Our starting design was a 76-residue minibinder, set against a glutamate ligase domain-containing protein from Blattabacterium cuenoti.

Starting design: MSEEEKERKELIQEIFKLAEEISKKISELSDDEEAKEIVRQLFIFEYQAVVDGDVEELKDFLKFLKKVLKILEKMQ

Target: MKDIKKAVEEYVPNNYRSQILIKNNKKIIIDCYNANPTSMIKALIFFNNIKGNKMVILGDMLELGSFSKKEHKKIIFFLEKSYIHMVFLIGSIFFNIDMKTSCKIKKFITKKKFIEWIKKNPIKKIDLILIKGSRKNALENLIYFL

The predicted pose of the binder on its target:
Amino acid sequence: MKDIKKAVEEYVPNNYRSQILIKNNKKIIIDCYNANPTSMIKALIFFNNIKGNKMVILGDMLELGSFSKKEHKKIIFFLEKSYIHMVFLIGSIFFNIDMKTSCKIKKFITKKKFIEWIKKNPIKKIDLILIKGSRKNALENLIYFL
Amino acid sequence: MSEEEKERKELIQEIFKLAEEISKKISELSDDEEAKEIVRQLFIFEYQAVVDGDVEELKDFLKFLKKVLKILEKMQ
């Protein structure tokens, strides 16, 4: 075990983009560097294939121009068909997508509105949480309310 | 599909296979908190490589996984 620990400690990916922490027996992946369609769908596919009660918190994908609505709809469509148990979409772009969604998907126009909601509705029975957004979404501090 | 995309998918499939084998072997050796922390750290490294890594970063991570597996096999 000592040699494995040493090998893991010596492996230092030069990657600021994601971190994991443990809070209240939940694994929380914090990936708050970039939220473009390619990275978003890769993260959601990875996350969807993990067993357990899963939650995602996603921020708006910015700077997509005329493709913005289409790309946000693709993400919502994937999430509806996924095994992800709870979905929180934060931002005006996701909020204003006119698309019928199941009860597992909740939209919040702002981070503040989400924080107000989660304080009244503490999360229970969740094993793994993904928080993904761009730097401009500034979602990393949500960990303090989970 | 481009040759880069095909290479990327092949690397990711191999990474998933090795990461699962390594996690299983570590858990079979020990269930203490040190072993659990090592498994968790390997999990976030896998996420970072698969989600954010380019082909060279995937190759580097695969090389790392092979090193870890070789160490584990010597402990058997």

Every structure and binding outcome here was predicted by a model, and none was measured in an assay.

The binder made most of its contacts through helix 2. Its F43 and Y47 lay against a largely hydrophobic patch, where the target's strand residues I20, I29, L128 and L130 met a helix bearing A43 and F46. Binder I38, Q41 and L42, together with helix 3, covered the target's N-terminal region, out to its loop residue Y11.

## Candidate 1

We begin with F43W and F61I. In helix 2, F43 had touched target I20, I29, F46, I50 and L128, while F61 in helix 3 rested on target Y11. The candidate was predicted to bind far worse than the start, and could not be placed reliably on the target. Tryptophan may have crowded the patch, or isoleucine may have replaced an aromatic contact poorly.

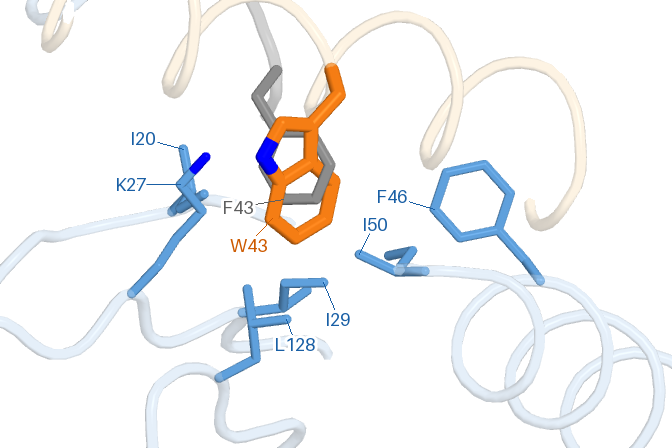
F43W among target I20, I29, F46 and L128, with the old side chain gray, the new one orange and target residues blue. Throughout, dashed lines are the polar contacts of just the one model drawn; the text follows the consensus of the predictions, so the two can differ.

## Candidate 2

Next came F45M, Y47T and V51I in helix 2, with V68K in helix 3. F45 had leaned on target Y11 and P13, Y47 hydrogen-bonded to target D31, V51 met target A43, and V68 grazed target I4 and A7. This was a far poorer predicted binder than the start, with no dependable binding position. Losing the large tyrosine was a plausible cause, though any of the four edits could have contributed.

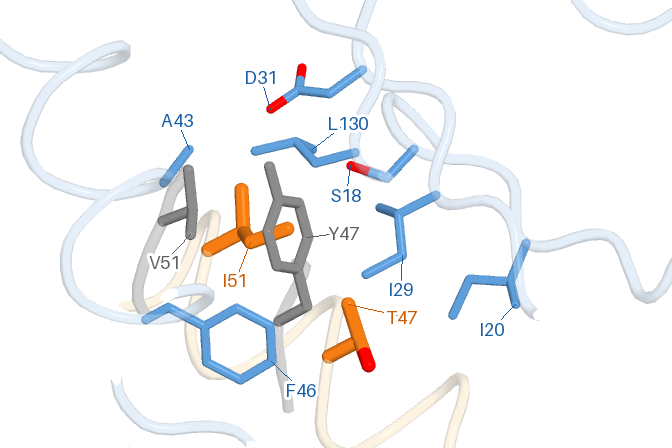
Y47T and V51I near target I29, D31, A43 and F46.

## Candidate 3

Q48M replaced a helix 2 glutamine that hydrogen-bonded to the backbone and side chain of target S18. I71L changed a helix 3 residue lying against target D3 and I4. The pair was predicted to be harmless, but brought no gain, so the start was retained. M48 settled against target P13, N15 and Y16, perhaps offsetting the lost hydrogen bonds, and L71 kept the same neighbours.

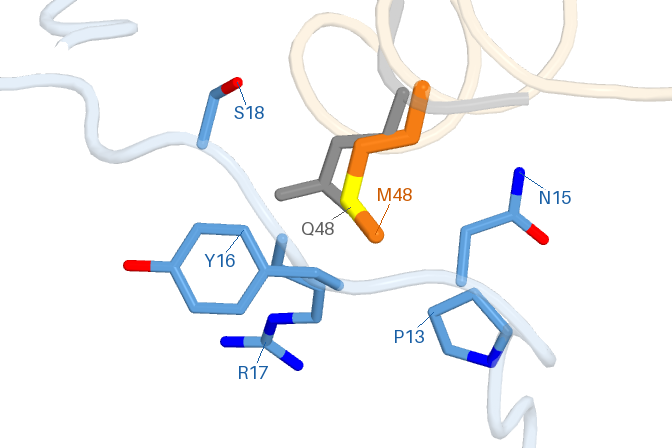
Q48M beside target P13, N15, Y16 and S18.

## Candidate 4

Now take E46P, where the binder's glutamate had rested on the target's F46, and F61Y, beside target Y11. This candidate was predicted to bind far worse than the start, and no trustworthy complex emerged. Proline lacks the backbone hydrogen that a helix uses for bonding, so it probably disrupted helix 2. The tyrosine's own effect remained unknown.

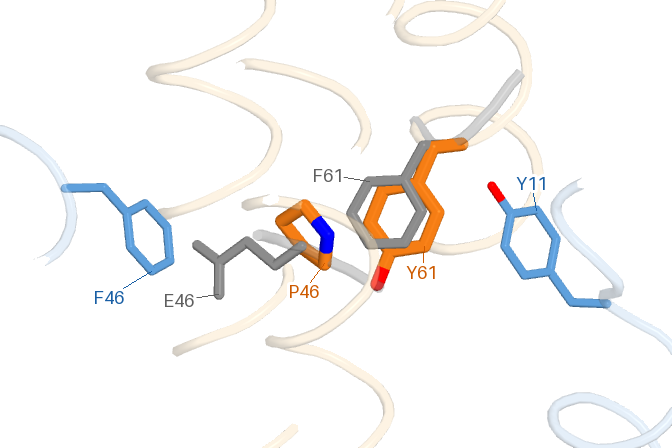
F61Y and E46P, laid onto the earlier design's pose, with target Y11 and F46.

## Candidate 5

F64L and I71R both fell in helix 3. F64 had touched target V8 and Y11, and I71 had touched target D3 and I4. The candidate was predicted to bind better and became the best design so far.

L64 now met target A7 and Y11. R71 kept its predecessor's neighbours and added a hydrogen bond to the backbone of target D3, although binder K67 lost a salt bridge to target E10. Arginine can pack with its stem while bonding with its tip, which may have suited this spot, but neither edit was tested alone.

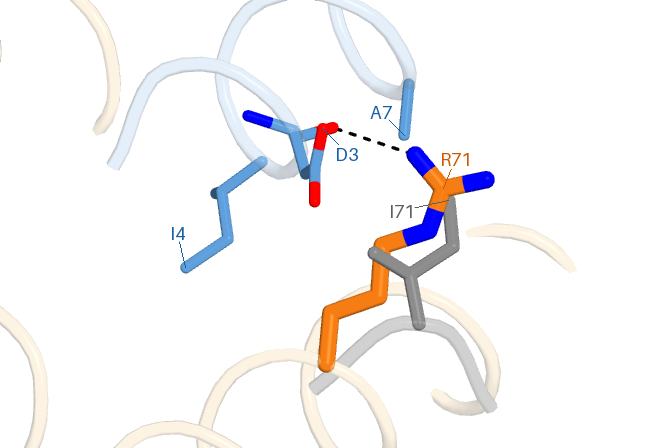
I71R with target D3, I4 and A7.

## Candidate 6

On that new base came K24Q and Q41M. K24, in helix 1, had been near the like charge of target K51, and Q41 lay on target V8. Together the edits were predicted to be harmful. Q24 made no lasting contact, and M41 touched target V8 and E9. Elsewhere, binder L64 and M75 lost contact with target A7 and I4, respectively, so a shift in packing may have outweighed any relief from charge repulsion.

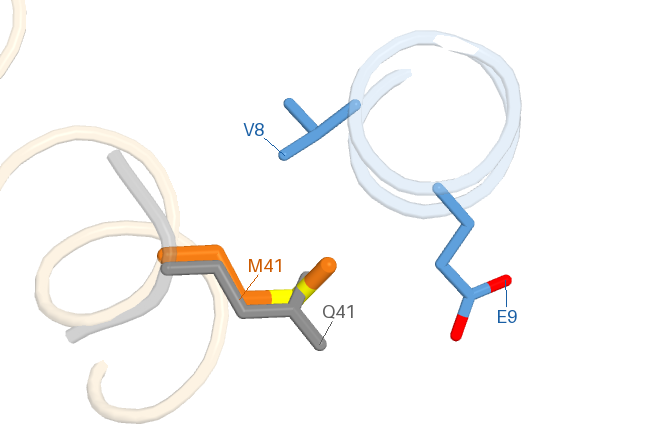
Q41M beside target V8 and E9.

## Candidate 7

K25M changed a helix 1 residue with no regular partner on the target, and F45Y added a hydroxyl to the ring resting on target Y11 and P13. This candidate was predicted to bind about as well as the best design so far, and was not kept. M25 also found no partner, while Y45 held the same contacts, suggesting that either ring could serve.

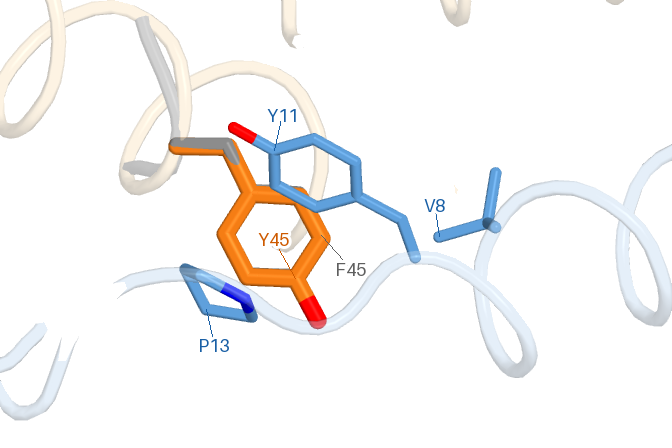
F45Y with target V8, Y11 and P13.

## Candidate 8

Here the edits were I38D and D60Y. I38 had nestled among target M1, I4 and K5, while D60, in helix 3, only brushed target Y11. The result was a far poorer predicted binder. D38 retained just a glancing contact with target K5, and Y60 had no consistent one. The likelier cause was putting a short, charged side chain where hydrophobic packing had been, even with a lysine nearby.

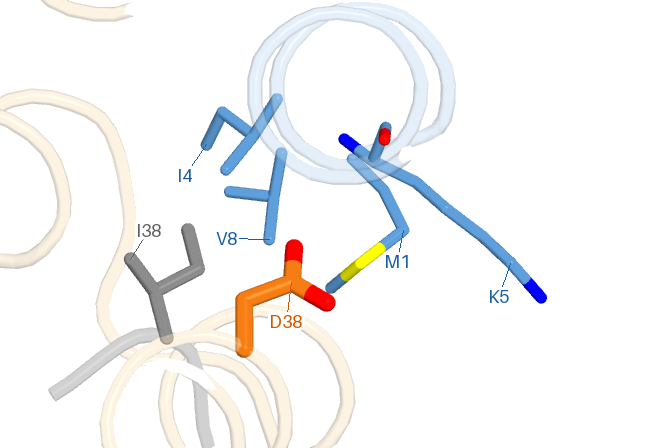
I38D among target M1, I4, K5 and V8.

## Candidate 9

This candidate combined I38F, F43M, E46D and L64Y. I38 had faced the target's N-terminus, F43 the hydrophobic patch, E46 the target's F46, and L64 the target's A7 and Y11. It was predicted to bind far worse, and its placement was too uncertain to read contacts from. Added bulk at 38 and 64, the missing ring at 43 and aspartate's poor fit to helices were all possible reasons.

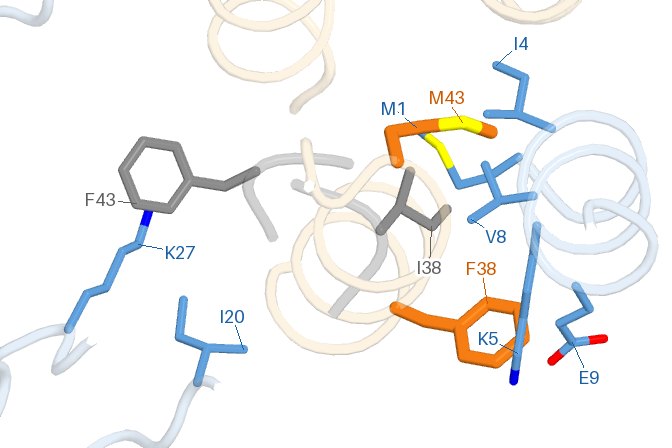
F43M and I38F, laid onto the earlier design's pose, with target I4, K5, V8, I20 and K27.

## Candidate 10

E20W replaced a helix 1 glutamate that formed a salt bridge with target K51, and L64A shortened the leucine on target A7 and Y11. The pair was predicted to be harmful. W20 made no stable contact, and A64 reached only target Y11. Either the lost charge pair or the thinner packing could have been responsible.

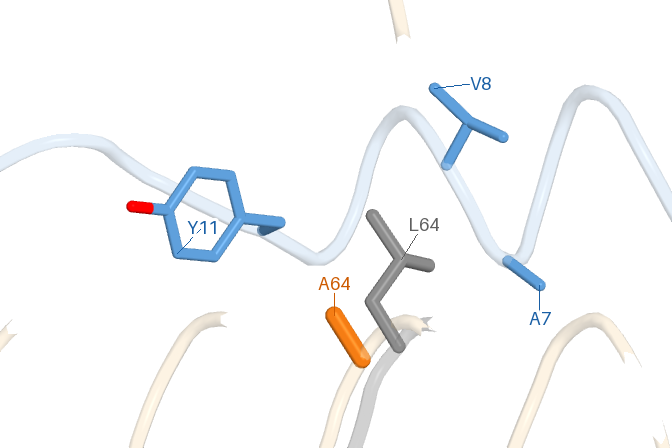
L64A beside target A7, V8 and Y11.

## Candidate 11

Back in helix 2, consider I44L and E46A. I44 had lain along target Q19, I20 and I29, and E46 against the target's F46. This was a better predicted binder, and both edits were carried forward.

L44 kept target Q19 and I20, A46 still touched the target's F46, and binder Q48 gained a hydrogen bond to target S18. Leucine and alanine both favor helices, so a steadier helix 2 was one possible explanation. Removing a charge beside an aromatic ring was another.

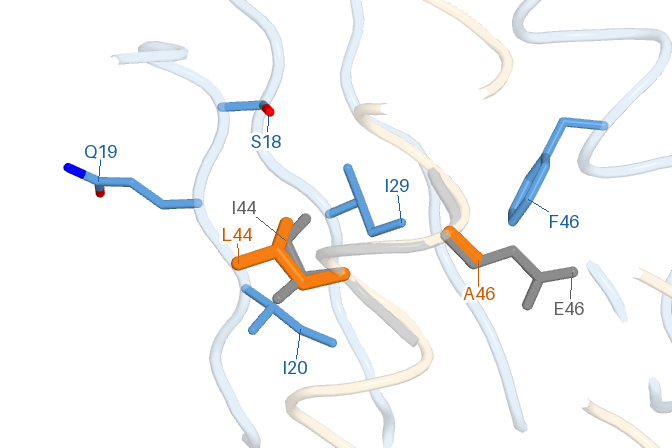
I44L and E46A with target S18, Q19, I20, I29 and F46.

## Candidate 12

F45Q replaced the ring on target Y11 and P13, and R71I restored the original isoleucine where arginine had bonded to the backbone of target D3. The candidate was predicted to bind worse than the best design so far. Q45 kept target Y11 and hydrogen-bonded to the backbone of target V8, but let go of P13. I71 still packed but could not make arginine's bond. The new hydrogen bond apparently did not repay those losses.

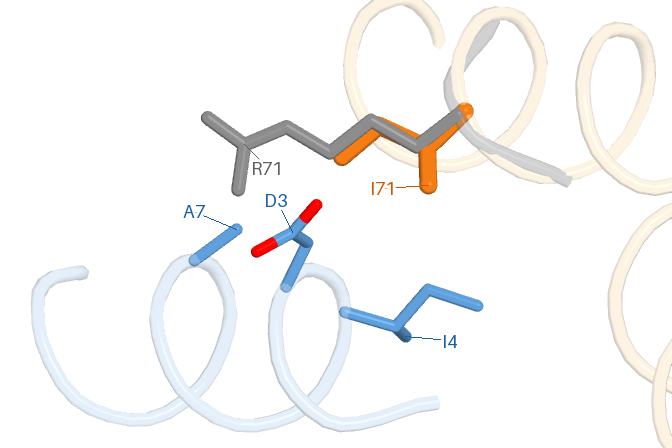
R71I with target D3, I4 and A7.

## Candidate 13

Then came Y47D and D52I, both in helix 2. Y47 had touched target I29, A43, F46 and L130 while hydrogen-bonding to D31. D52 sat on target Y16, near the like charge of that same D31. This candidate was predicted to bind far worse, with no credible docked arrangement. Aspartate at 47 would probably have left a gap and repelled target D31, though D52I may also have mattered.

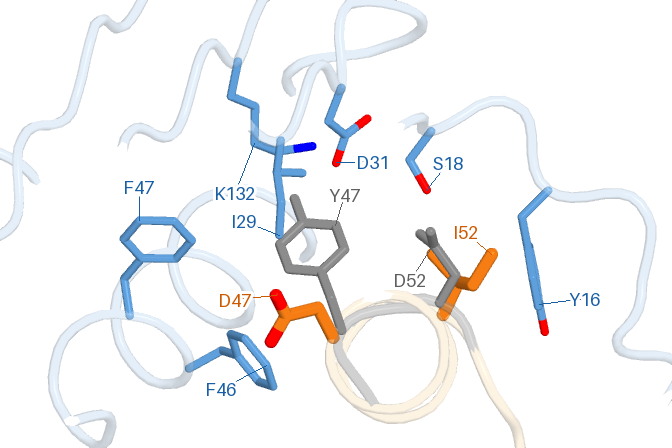
Y47D and D52I, laid onto the earlier design's pose, with target Y16, I29, D31 and F46.

## Candidate 14

Y47F and D52T revisited those positions, removing only the hydroxyl from the tyrosine bonded to target D31 and putting threonine where aspartate had met target Y16. This too was a far poorer predicted binder, and the model could not settle on a placement. Since the ring was preserved, the hydrogen bond may have been important, but the accompanying edit at 52 left that unproven.

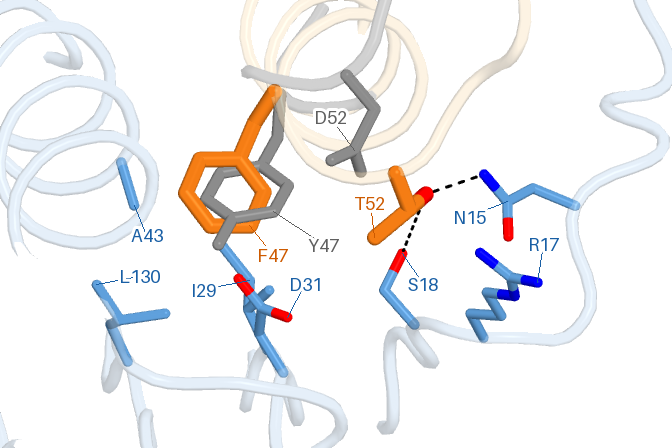
Y47F and D52T near target S18, I29, D31, A43 and L130.

## Candidate 15

E37Q, R40A and A46Q in helix 2 came with L72A in helix 3. E37 had no persistent contact, R40 lay on target I20 and I22, A46 on target F46, and L72 on target I4. The set was predicted to be helpful, and this became the best design so far.

Q37 grazed target I22, A40 kept that same residue, Q46 stayed on target F46, and A72 scarcely reached target I4. Elsewhere, binder E20, L44 and V51 gained packing against target K51, S18 and F46, respectively. Smaller side chains may have let the helices reseat, but the contacts gave no clear explanation.

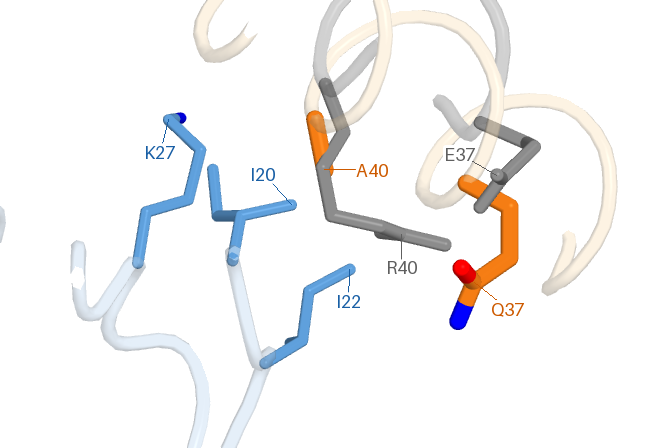
R40A and E37Q beside target I20, I22 and K27.

## Candidate 16

This candidate carried E20R, V50D, D52E and E57D. E20 had paired with target K51, V50 touched target F46, D52 touched target Y16, and E57, in helix 3, hydrogen-bonded to target N14 and Y16. It was predicted to bind about the same, and was not adopted.

R20 now faced the like charge of target K51, while E52 gained a hydrogen bond to target S18 but approached target D31. D50 stayed on target F46, and D57 kept the hydrogen bonds. Gains and losses may have cancelled.

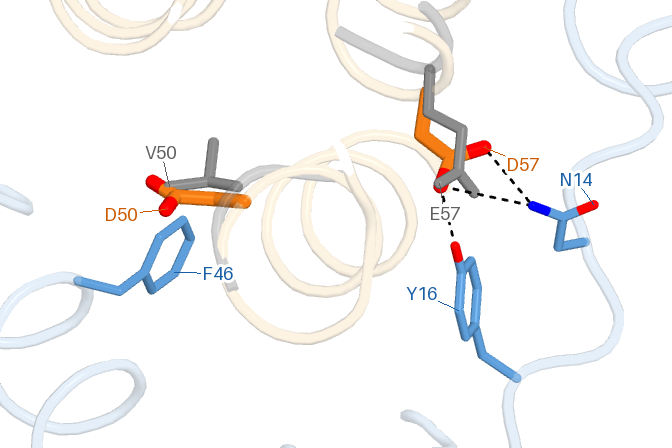
E57D and V50D with target N14, Y16 and F46.

## What the predictions favored

The best design overall was candidate 15, predicted to bind far better than the start. It carried E37Q, R40A, I44L, E46Q, F64L, I71R and L72A.

Final design: MSEEEKERKELIQEIFKLAEEISKKISELSDDEEAKQIVAQLFLFQYQAVVDGDVEELKDFLKLLKKVLKRAEKMQ

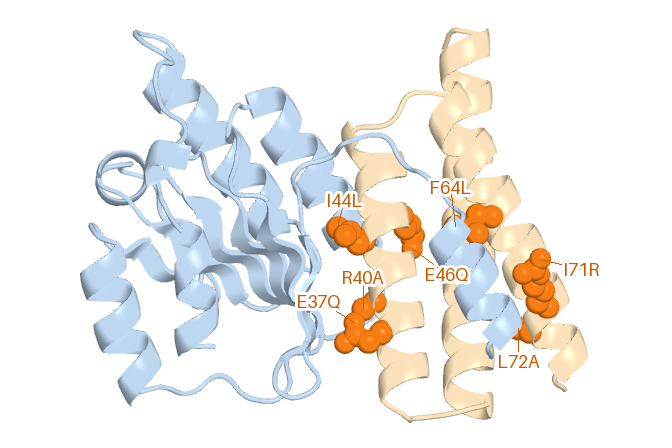
The whole final complex, with the target pale blue, the binder pale orange and side chains that differ from the start as orange spheres.

So what did this target want? Because edits always came in groups, each lesson is an inference. The predictions favored an aromatic core on binder helix 2: phenylalanine at 43 in the hydrophobic patch, tyrosine at 47 reaching target D31, and either ring at 45 against target Y11 and P13.

Around that core, they favored aliphatic side chains at binder positions 38, 44 and 64, and arginine at 71 to bond with the target's backbone. Uncharged alanine or glutamine suited 46, and alanine sufficed at 40 and 72. Position 48 accepted glutamine or methionine, and either acidic residue at 57 bonded to target N14 and Y16.

The predictions argued against proline within helix 2, a negative charge at 38, shrinking 64 to alanine and removing the ring at 45. Above all, they favored keeping binder F43 and Y47, since every candidate that replaced either was predicted to bind far worse.